An arginine on a helix, with a second arginine directly beside it, marked the site on this target, an AraC family transcriptional regulator from Pseudoalteromonas. Its partner was a 78-residue minibinder. All structures and changes in binding described here came from computation, and none was measured experimentally.

Target sequence: MNKLSIRYYSQDIKRHQHNYHQLVLPLHGEIHITLNNEFKTTVSTGSCIVIEQNVVHAFTADEAARFIVADLDSLPDNLINLFCPKISIDNRLLSYLQFIEQQMLLASDETLTHSTFDLFYLLLCEQENHSNVDKRIDTVITTVKQNLAYPYTLKELANIACLSVTQFKAVFKKNTTMSALQYLTMLRMQHARALLTHSDLPIALVGERIGYNDASAFSRRFNLYFGQPPKAFSKQ

Starting binder: MKKTKKEVGGWKVTITISKEEKGPEITLLAKKDGNPVEVLAYVDGDDIDIFSLGPNVDVTPLKKEAAKQAEKLLKELK

In silico complex, binder last:
């Protein structure tokens, strides 16, 4: 079911679930959401909650709240398997939500309604899938991105976060659903793919820039990670 | 670098233990039914961090073996 609707809500929406995905995008006010009776959050203008199909959810909004609900048959790839179902949306999508509200106040034909949904979906595909993470974890990730080649230890990463190693491991996994070293491997592989795609650097130099001094080890892990060897991504 | 070959849960596995600058690394390079997989175990102090790379197949036996190798290595580093 691919549909946009506007909700003006002053009462609780009781626990329910459905076999389609749903996004809640506030235009004004705050919406308090509970997922699976465990995850509780508040969303406001500039953010969105992604409710996967068959997730039990309930939400309340204050009497001034106004929001767009998007019912989706499928999620864009960038919104699948989020570590936090609450995401920030960019200014372009936010501006388009205001257009959607105006469009829905007017009588519209089916063609305009479908085109409105299609552009909404395309803008969703372009959103970064970052969510609000603990600032200490965000600091670690930002620091690591500045020098991906450095051979970080858990102790060094924990020190950057101003946490004990035990605390750091728990907080990092809670915020990212990955261990810190698994996350670092992901960042390195993604950066290597970007270098291969957008530059003419030799494969060995790309490997070195992300901390691999052994070109065959780099190529093997890259291939296992992406399903294709580095050569498949480099300019010919 | 020490290499050991064995079979684990139907996987043909090559186990490599190497000393890296960031600490010991245990690598299981494994293949079953044409599916190549790598399981990595990092030992950092008393901590063991295990993850896999490759296609989305059941690698539970490989992760158990990686944990076993990592625990053995931790006892040797006492």
């Amino acid at each position: 079911m691919n549909k946009l609707s506007i909700r003006y809500y002053s009462q609780d929406i009781k626990r329910h679930q459905h076999n389609y995905h749903q996004l809640v995008l506030p235009l004004h006010g705050e919406i308090h959401i509970t997922l699976n009776n465990e995850f509780k959050t508040t969303v406001s203008t500039g953010s969105c909650i992604v409710i996967e199909q068959n997730v039990v959810h309930a939400f309340t909004a204050d009497e001034a709240a106004r929001f767009i609900v998007a019912d989706l048959d499928s999620l864009p790839d960038n919104l699948i398997n989020l570590f936090c179902p609450k995401i920030s949306i960019d200014n372009r999508l936010l501006s388009y939500l205001q257009f959607i509200e105006q469009q829905m106040l007017l009588a519209s034909d089916e063609t305009l309604t479908h085109s409105t949904f299609d552009l909404f979906y395309l803008l969703l595909c372009e959103q970064e899938n970052h969510s609000n993470v603990d600032k200490r974890i965000d600091t670690v990730i930002t620091t690591v991105k500045q020098n991906l080649a450095y051979p970080y230890t858990l102790k060094e990463l924990a020190n950057i976060a101003c946490l004990s190693v035990t605390q750091f491991k728990a907080v990092f996994k809670k915020n990212t659903t990955m261990s810190a070293l698994q996350y670092l491997t992901m960042l390195r592989m993604q950066h290597a793919r970007a270098l291969l795609t957008h530059s003419d650097l030799p494969i060995a130099l790309v490997g070195e820039r992300i901390g691999y001094n052994d070109a065959s080890a780099f190529s093997r892990r890259f291939n296992l990670y992406f399903g294709q060897p580095p050569k498949a991504f480099s300019k010919q | 670098m020490k290499k050991t070959k064995k079979e684990v849960g139907g996987w043909k596995v090559t186990i490599t233990i190497s000393k890296e600058e960031k600490g010991p690394e245990i690598t299981l390079l494994a293949k079953k039914d044409g599916n190549p997989v790598e399981v990595l175990a990092y030992v950092d102090g008393d901590d063991i961090d295990i993850f896999s790379l490759g296609p989305n197949v059941d690698v539970t036996p490989l992760k158990k073996e990686a944990a076993k190798q990592a625990e053995k290595l931790l006892k040797e580093l006492k």

The binder began with its sheet against the target's helices and its E25 and E38 paired with that arginine, R221. Each mutant was built on the current lead, initially this design, and compared with it.

The first mutant combined T to W at position 27 with K to E at position 68, and predicted affinity fell sharply. No reliable pose emerged. T27 had only grazed the target's R221, while helical K68 had no steady target contact. An indole may have crowded the arginine, although either mutation could have been responsible.

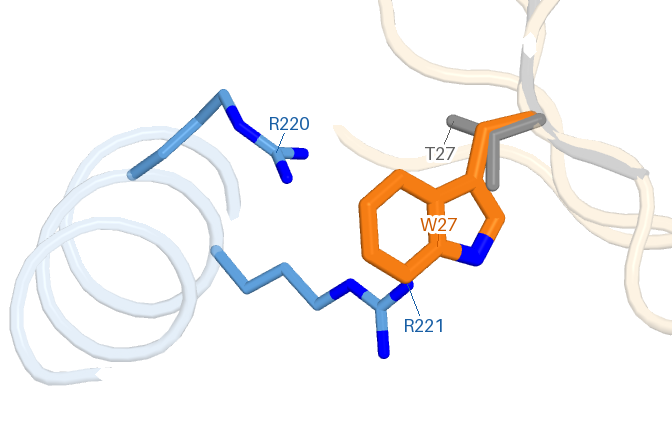
T to W at position 27 near target R220 and R221, with the old side chain gray, the new one orange and target residues blue. These views use one predicted model apiece and draw its polar contacts as dashes; the text follows the consensus of the predictions, so the two can differ.

With E to L at position 25 and D to E at position 44, the modelled interface improved greatly, giving a new lead. L25 gave up the salt bridge to the target's R221. E44 kept the aspartate's packing and backbone hydrogen bond at target L154, and added packing on T153 and a bond to the K155 backbone. The longer reach plausibly outweighed the lost charge pair.

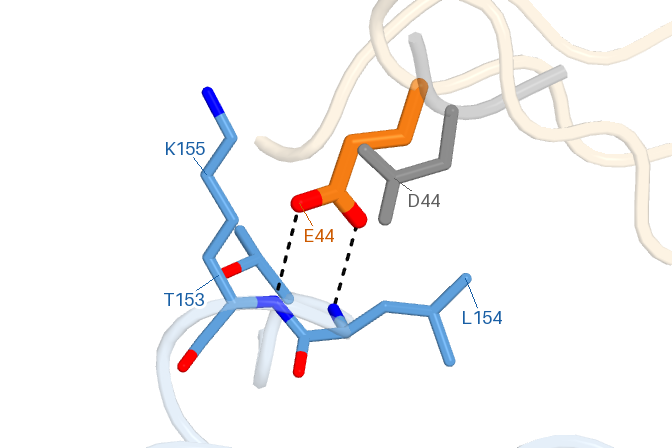
D to E at position 44, with target T153, L154 and K155.

Changing L to H at position 29 and L to M at position 40 was predicted to be strongly deleterious. The leucines had lain against the target's R220 and, lightly, R221. An arginine's aliphatic stem may suit leucine better than polar histidine, but without a credible pose the cause remained open.

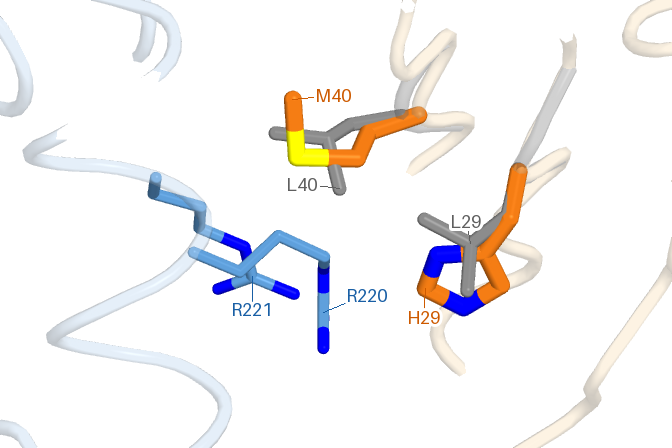
L to H at position 29 and L to M at position 40, with target R220 and R221.

K to M at position 22 and E to M at position 44 made a mutant far less likely to bind, by the model. Its placement was uncertain. Removing K22 eliminated a like charge near the target's R188, but methionine at 44 could not replace the carboxylate's hydrogen bonds to the target backbone, probably the greater cost.

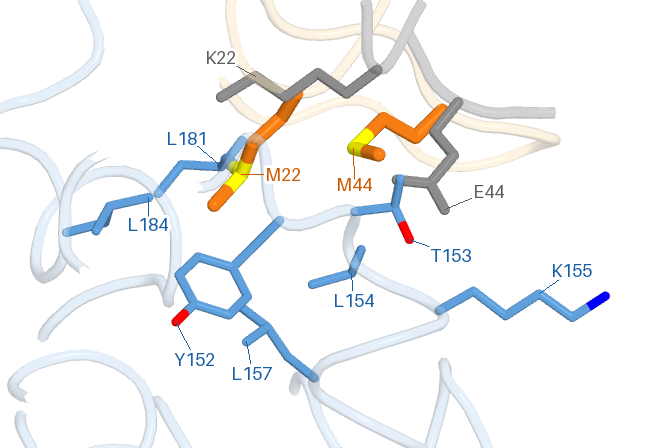
K to M at position 22 and E to M at position 44, with target residues Y152 to K155.

E to Q at position 21, together with E to F at position 38, greatly decreased predicted affinity and left the pose unresolved. E21 had rested on the target's P151, and E38 had formed salt bridges with R220 and R221. Phenylalanine would have left those charges less well compensated.

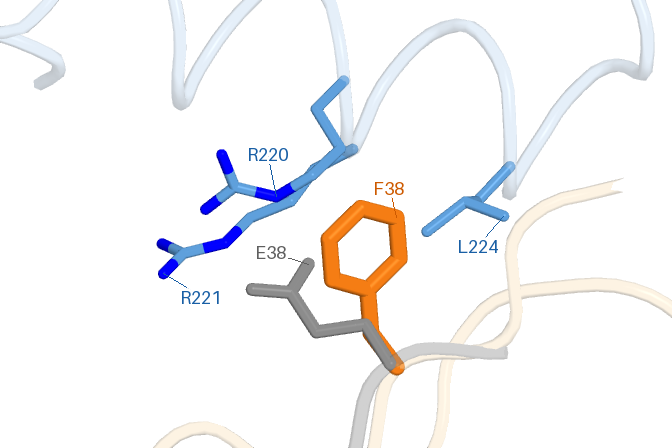
E to F at position 38, with target R220, R221 and L224.

When E to Q at position 21 was paired with L to F at position 40, the modelled interface deteriorated severely. No dependable complex was found. An aromatic ring might not have fitted beside the target's R221, but the Q21 shared with the previous mutant was also suspect.

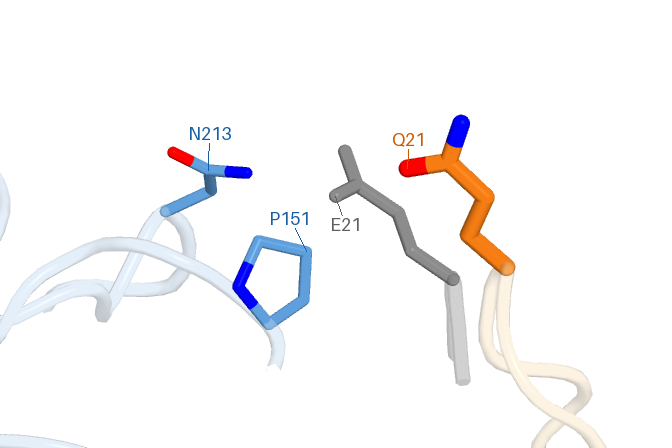
E to Q at position 21, with target P151 and N213.

The mutations P to I at position 36 and E to V at position 44 were predicted to be highly deleterious. The model could not settle on a pose. P36 had lain against the target's L224, and valine, like methionine, offered no side-chain acceptor for the backbone of L154 and K155.

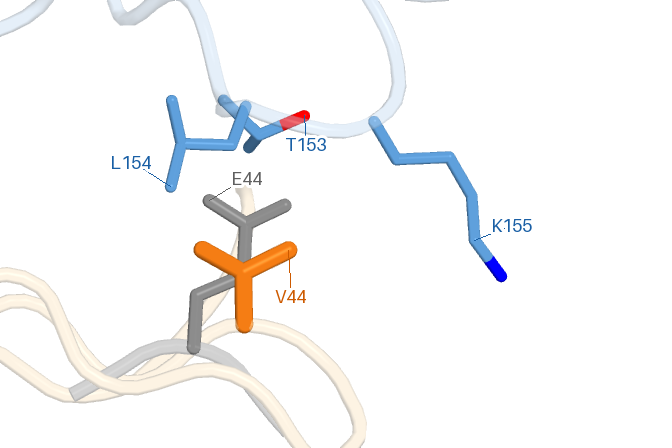
E to V at position 44, with target T153, L154 and K155.

After L to A at position 25 and F to V at position 51, predicted affinity decreased. A25 made no steady contact. V51 still touched the target's L181 and Q182 but no longer reached T185, and the binder's D49 lost its hydrogen bond to S179. Valine was perhaps too small for this patch.

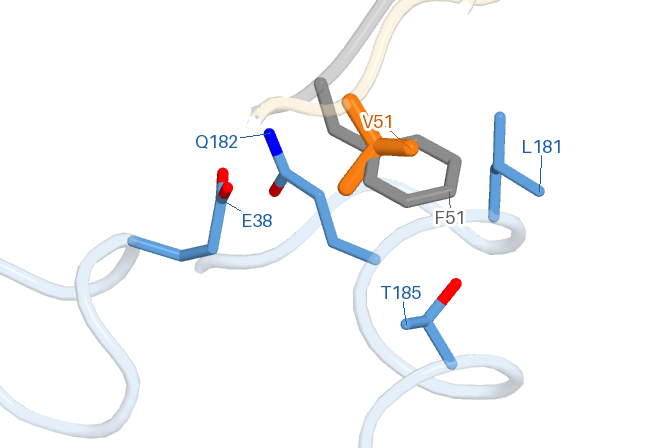
F to V at position 51, with target L181, Q182 and T185.

K to N at position 22 with L to I at position 29 was predicted to be neutral, and neither was kept. I29 packed against the target's R220 as leucine had. N22 removed the like charge near R188, hydrogen-bonded to the backbone of P151 and Y152, and touched P151 and T153. Why these contacts brought no predicted gain was unclear.

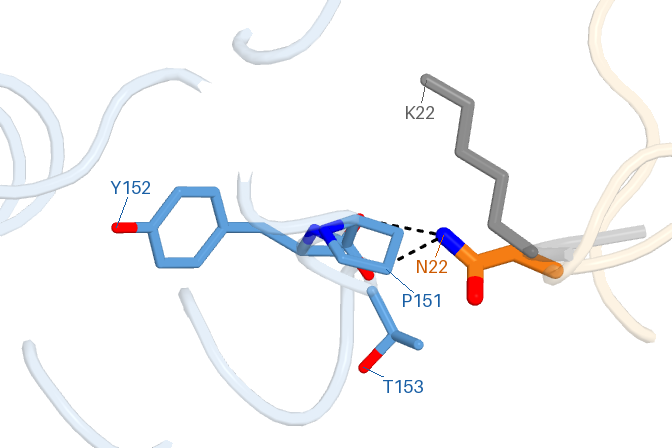
K to N at position 22, with target P151, Y152 and T153.

A mutant carrying K to H at position 22 and L to W at position 53 was much less likely to bind, by the model. L53 had sat against the target's R221 and L224, where tryptophan may have been too bulky, though no trustworthy pose was available to confirm this.

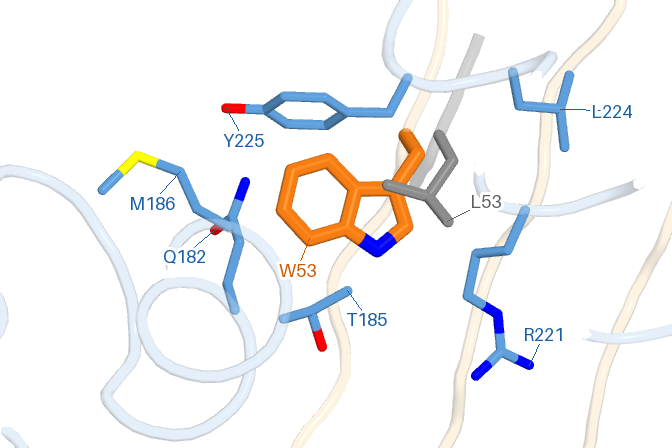
L to W at position 53, with target R221, L224 and Y225.

Predicted affinity dropped steeply with K to Y at position 22 and D to L at position 47, and the binder found no convincing position. D47 had touched the target's L154 and formed a salt bridge with K169. Leucine could supply packing but not charge, which may explain the loss.

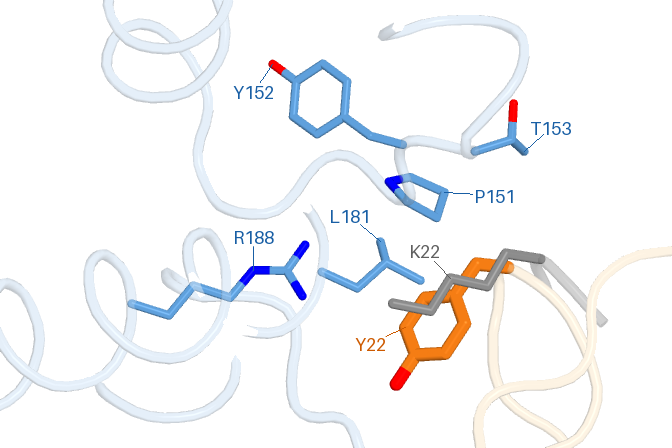
K to Y at position 22, with target P151, Y152 and R188.

T to S at position 27 and D to E at position 49 were predicted to be beneficial, and both entered the lead. S27 had no steady target contact. E49 retained the aspartate's hydrogen bond to the target's S179 and packing on L181, while also reaching L154 and forming a salt bridge with K169. Again, an extra methylene seemed the likely source of the gain.

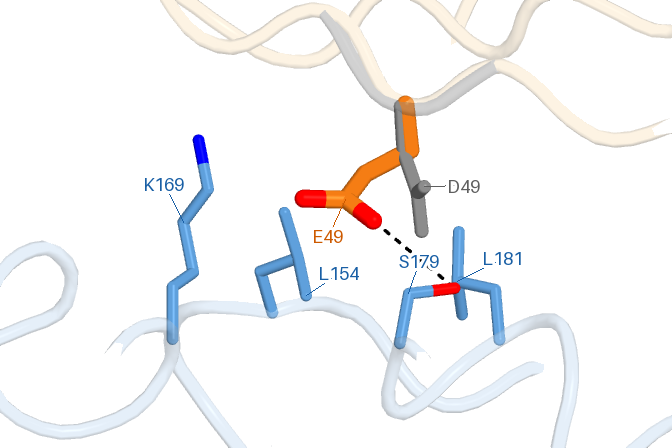
D to E at position 49, with target L154, K169, S179 and L181.

On introducing D to N at position 47 and F to Y at position 51, the modelled interface deteriorated drastically, leaving no reliable pose. Asparagine lacked the charge that had paired with the target's K169, and tyrosine added a hydroxyl where F51 had packed on L181, Q182 and T185. Either could have mattered.

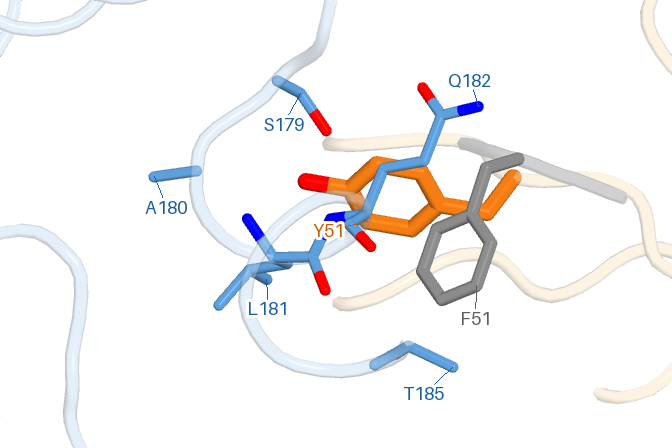
F to Y at position 51, with target L181, Q182 and T185.

L to E at position 25 and F to I at position 51 increased predicted affinity, and this mutant became the current lead. E25 restored the original salt bridge to the target's R221, and I51, unlike valine, still reached T185 as well as L181 and Q182. The restored charge pair plausibly helped, even as E44 lost its bond to target K155 and E49 its packing on L181.

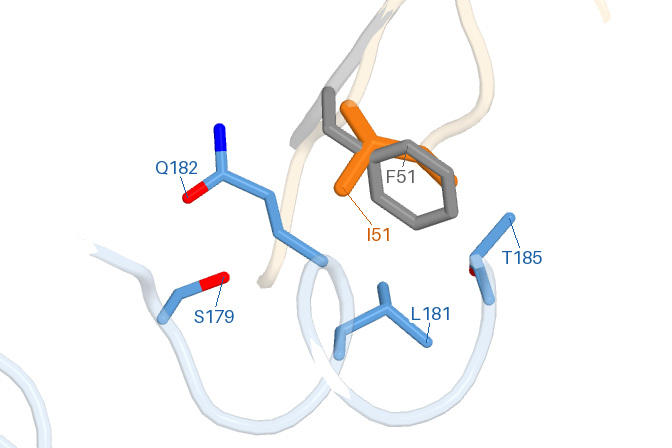
F to I at position 51, with target L181, Q182 and T185.

With P to T at position 24 and I to F at position 51, the binder was less likely to bind, by the model. Neither residue at 24 steadily touched the target, and F51 met the same residues as isoleucine. Elsewhere K22 gained contacts, including a salt bridge to target E156, but E49 lost its bridge to K169, E21 left P151 and D47 left L154.

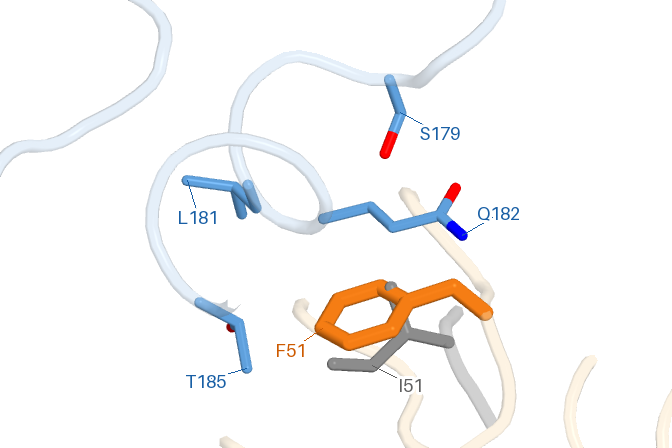
I to F at position 51, with target S179, L181, Q182 and T185.

E to D at position 44 plus G to W at position 54 was predicted to be severely deleterious, and the pose became uncertain. G54 had made a backbone-to-backbone hydrogen bond with the target's L224. Since D44 had been compatible with the starting pose, suspicion fell mainly on tryptophan distorting this loop.

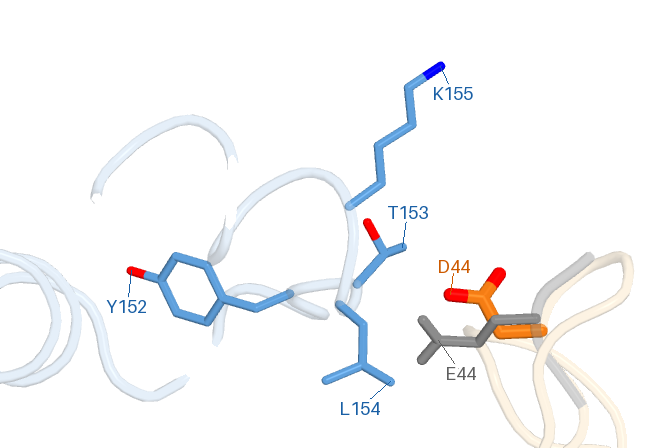
E to D at position 44, with target T153, L154 and K155.

I to F at position 51, this time with L to A at position 74, left predicted affinity about the same, and the lead stood. Position 74, on the binder's helix, had no steady target contact. F51 covered the same patch, and E49 again lost its bridge to target K169, while E44 regained its bond to K155. Neither that lost bridge nor phenylalanine alone therefore seemed to explain the earlier decline with T24.

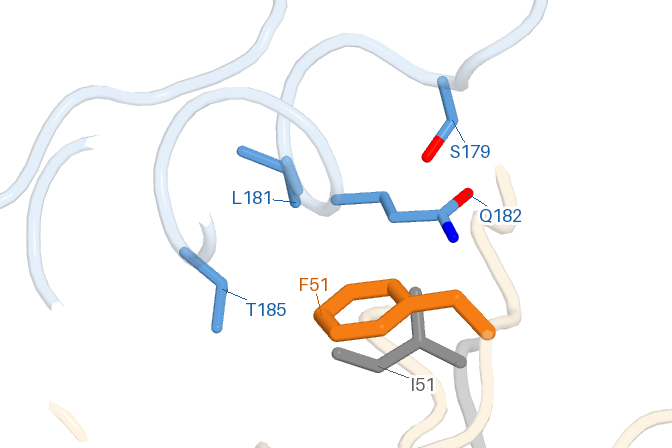
I to F at position 51, beside target L181, Q182 and T185.

The best design carried S27, E44, E49 and I51 in place of the starting residues. Its modelled interface was confident and far better than the original.

Final binder: MKKTKKEVGGWKVTITISKEEKGPEISLLAKKDGNPVEVLAYVEGDDIEIISLGPNVDVTPLKKEAAKQAEKLLKELK

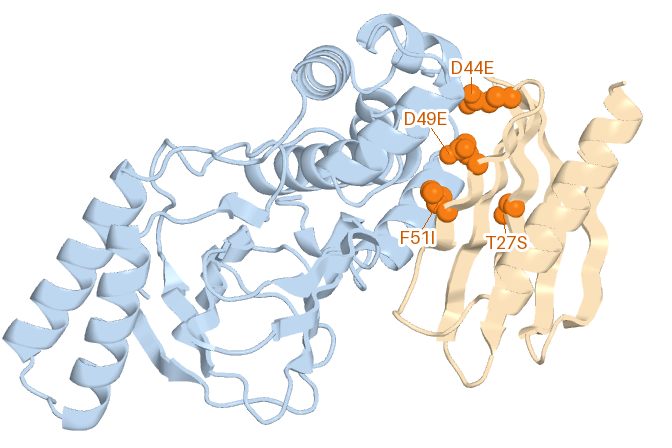
The final complex, with the target pale blue, the binder pale orange and side chains differing from the start as orange spheres.

Mutations always came in pairs, so individual preferences remained inferences. The predictions favored carboxylates at binder positions 25 and 38 for the target's R220 and R221, and at 47 and 49 for K169. They favored glutamate at 44 for the backbone of L154, and the longer acid at 49 too.

Between these polar anchors, the predictions favored moderate hydrophobic side chains: leucine or isoleucine at 29 against target R220, leucine at 40 and 53 against R221, and isoleucine or phenylalanine at 51 over L181, Q182 and T185. Binder Y42 stayed on target L181, and P36 and G54 on L224. The changes to avoid, by the model, were neutralizing the acids at 38, 44 or 47, shrinking 51 to valine or making it tyrosine, and placing large aromatics at 27, 40, 53 or 54.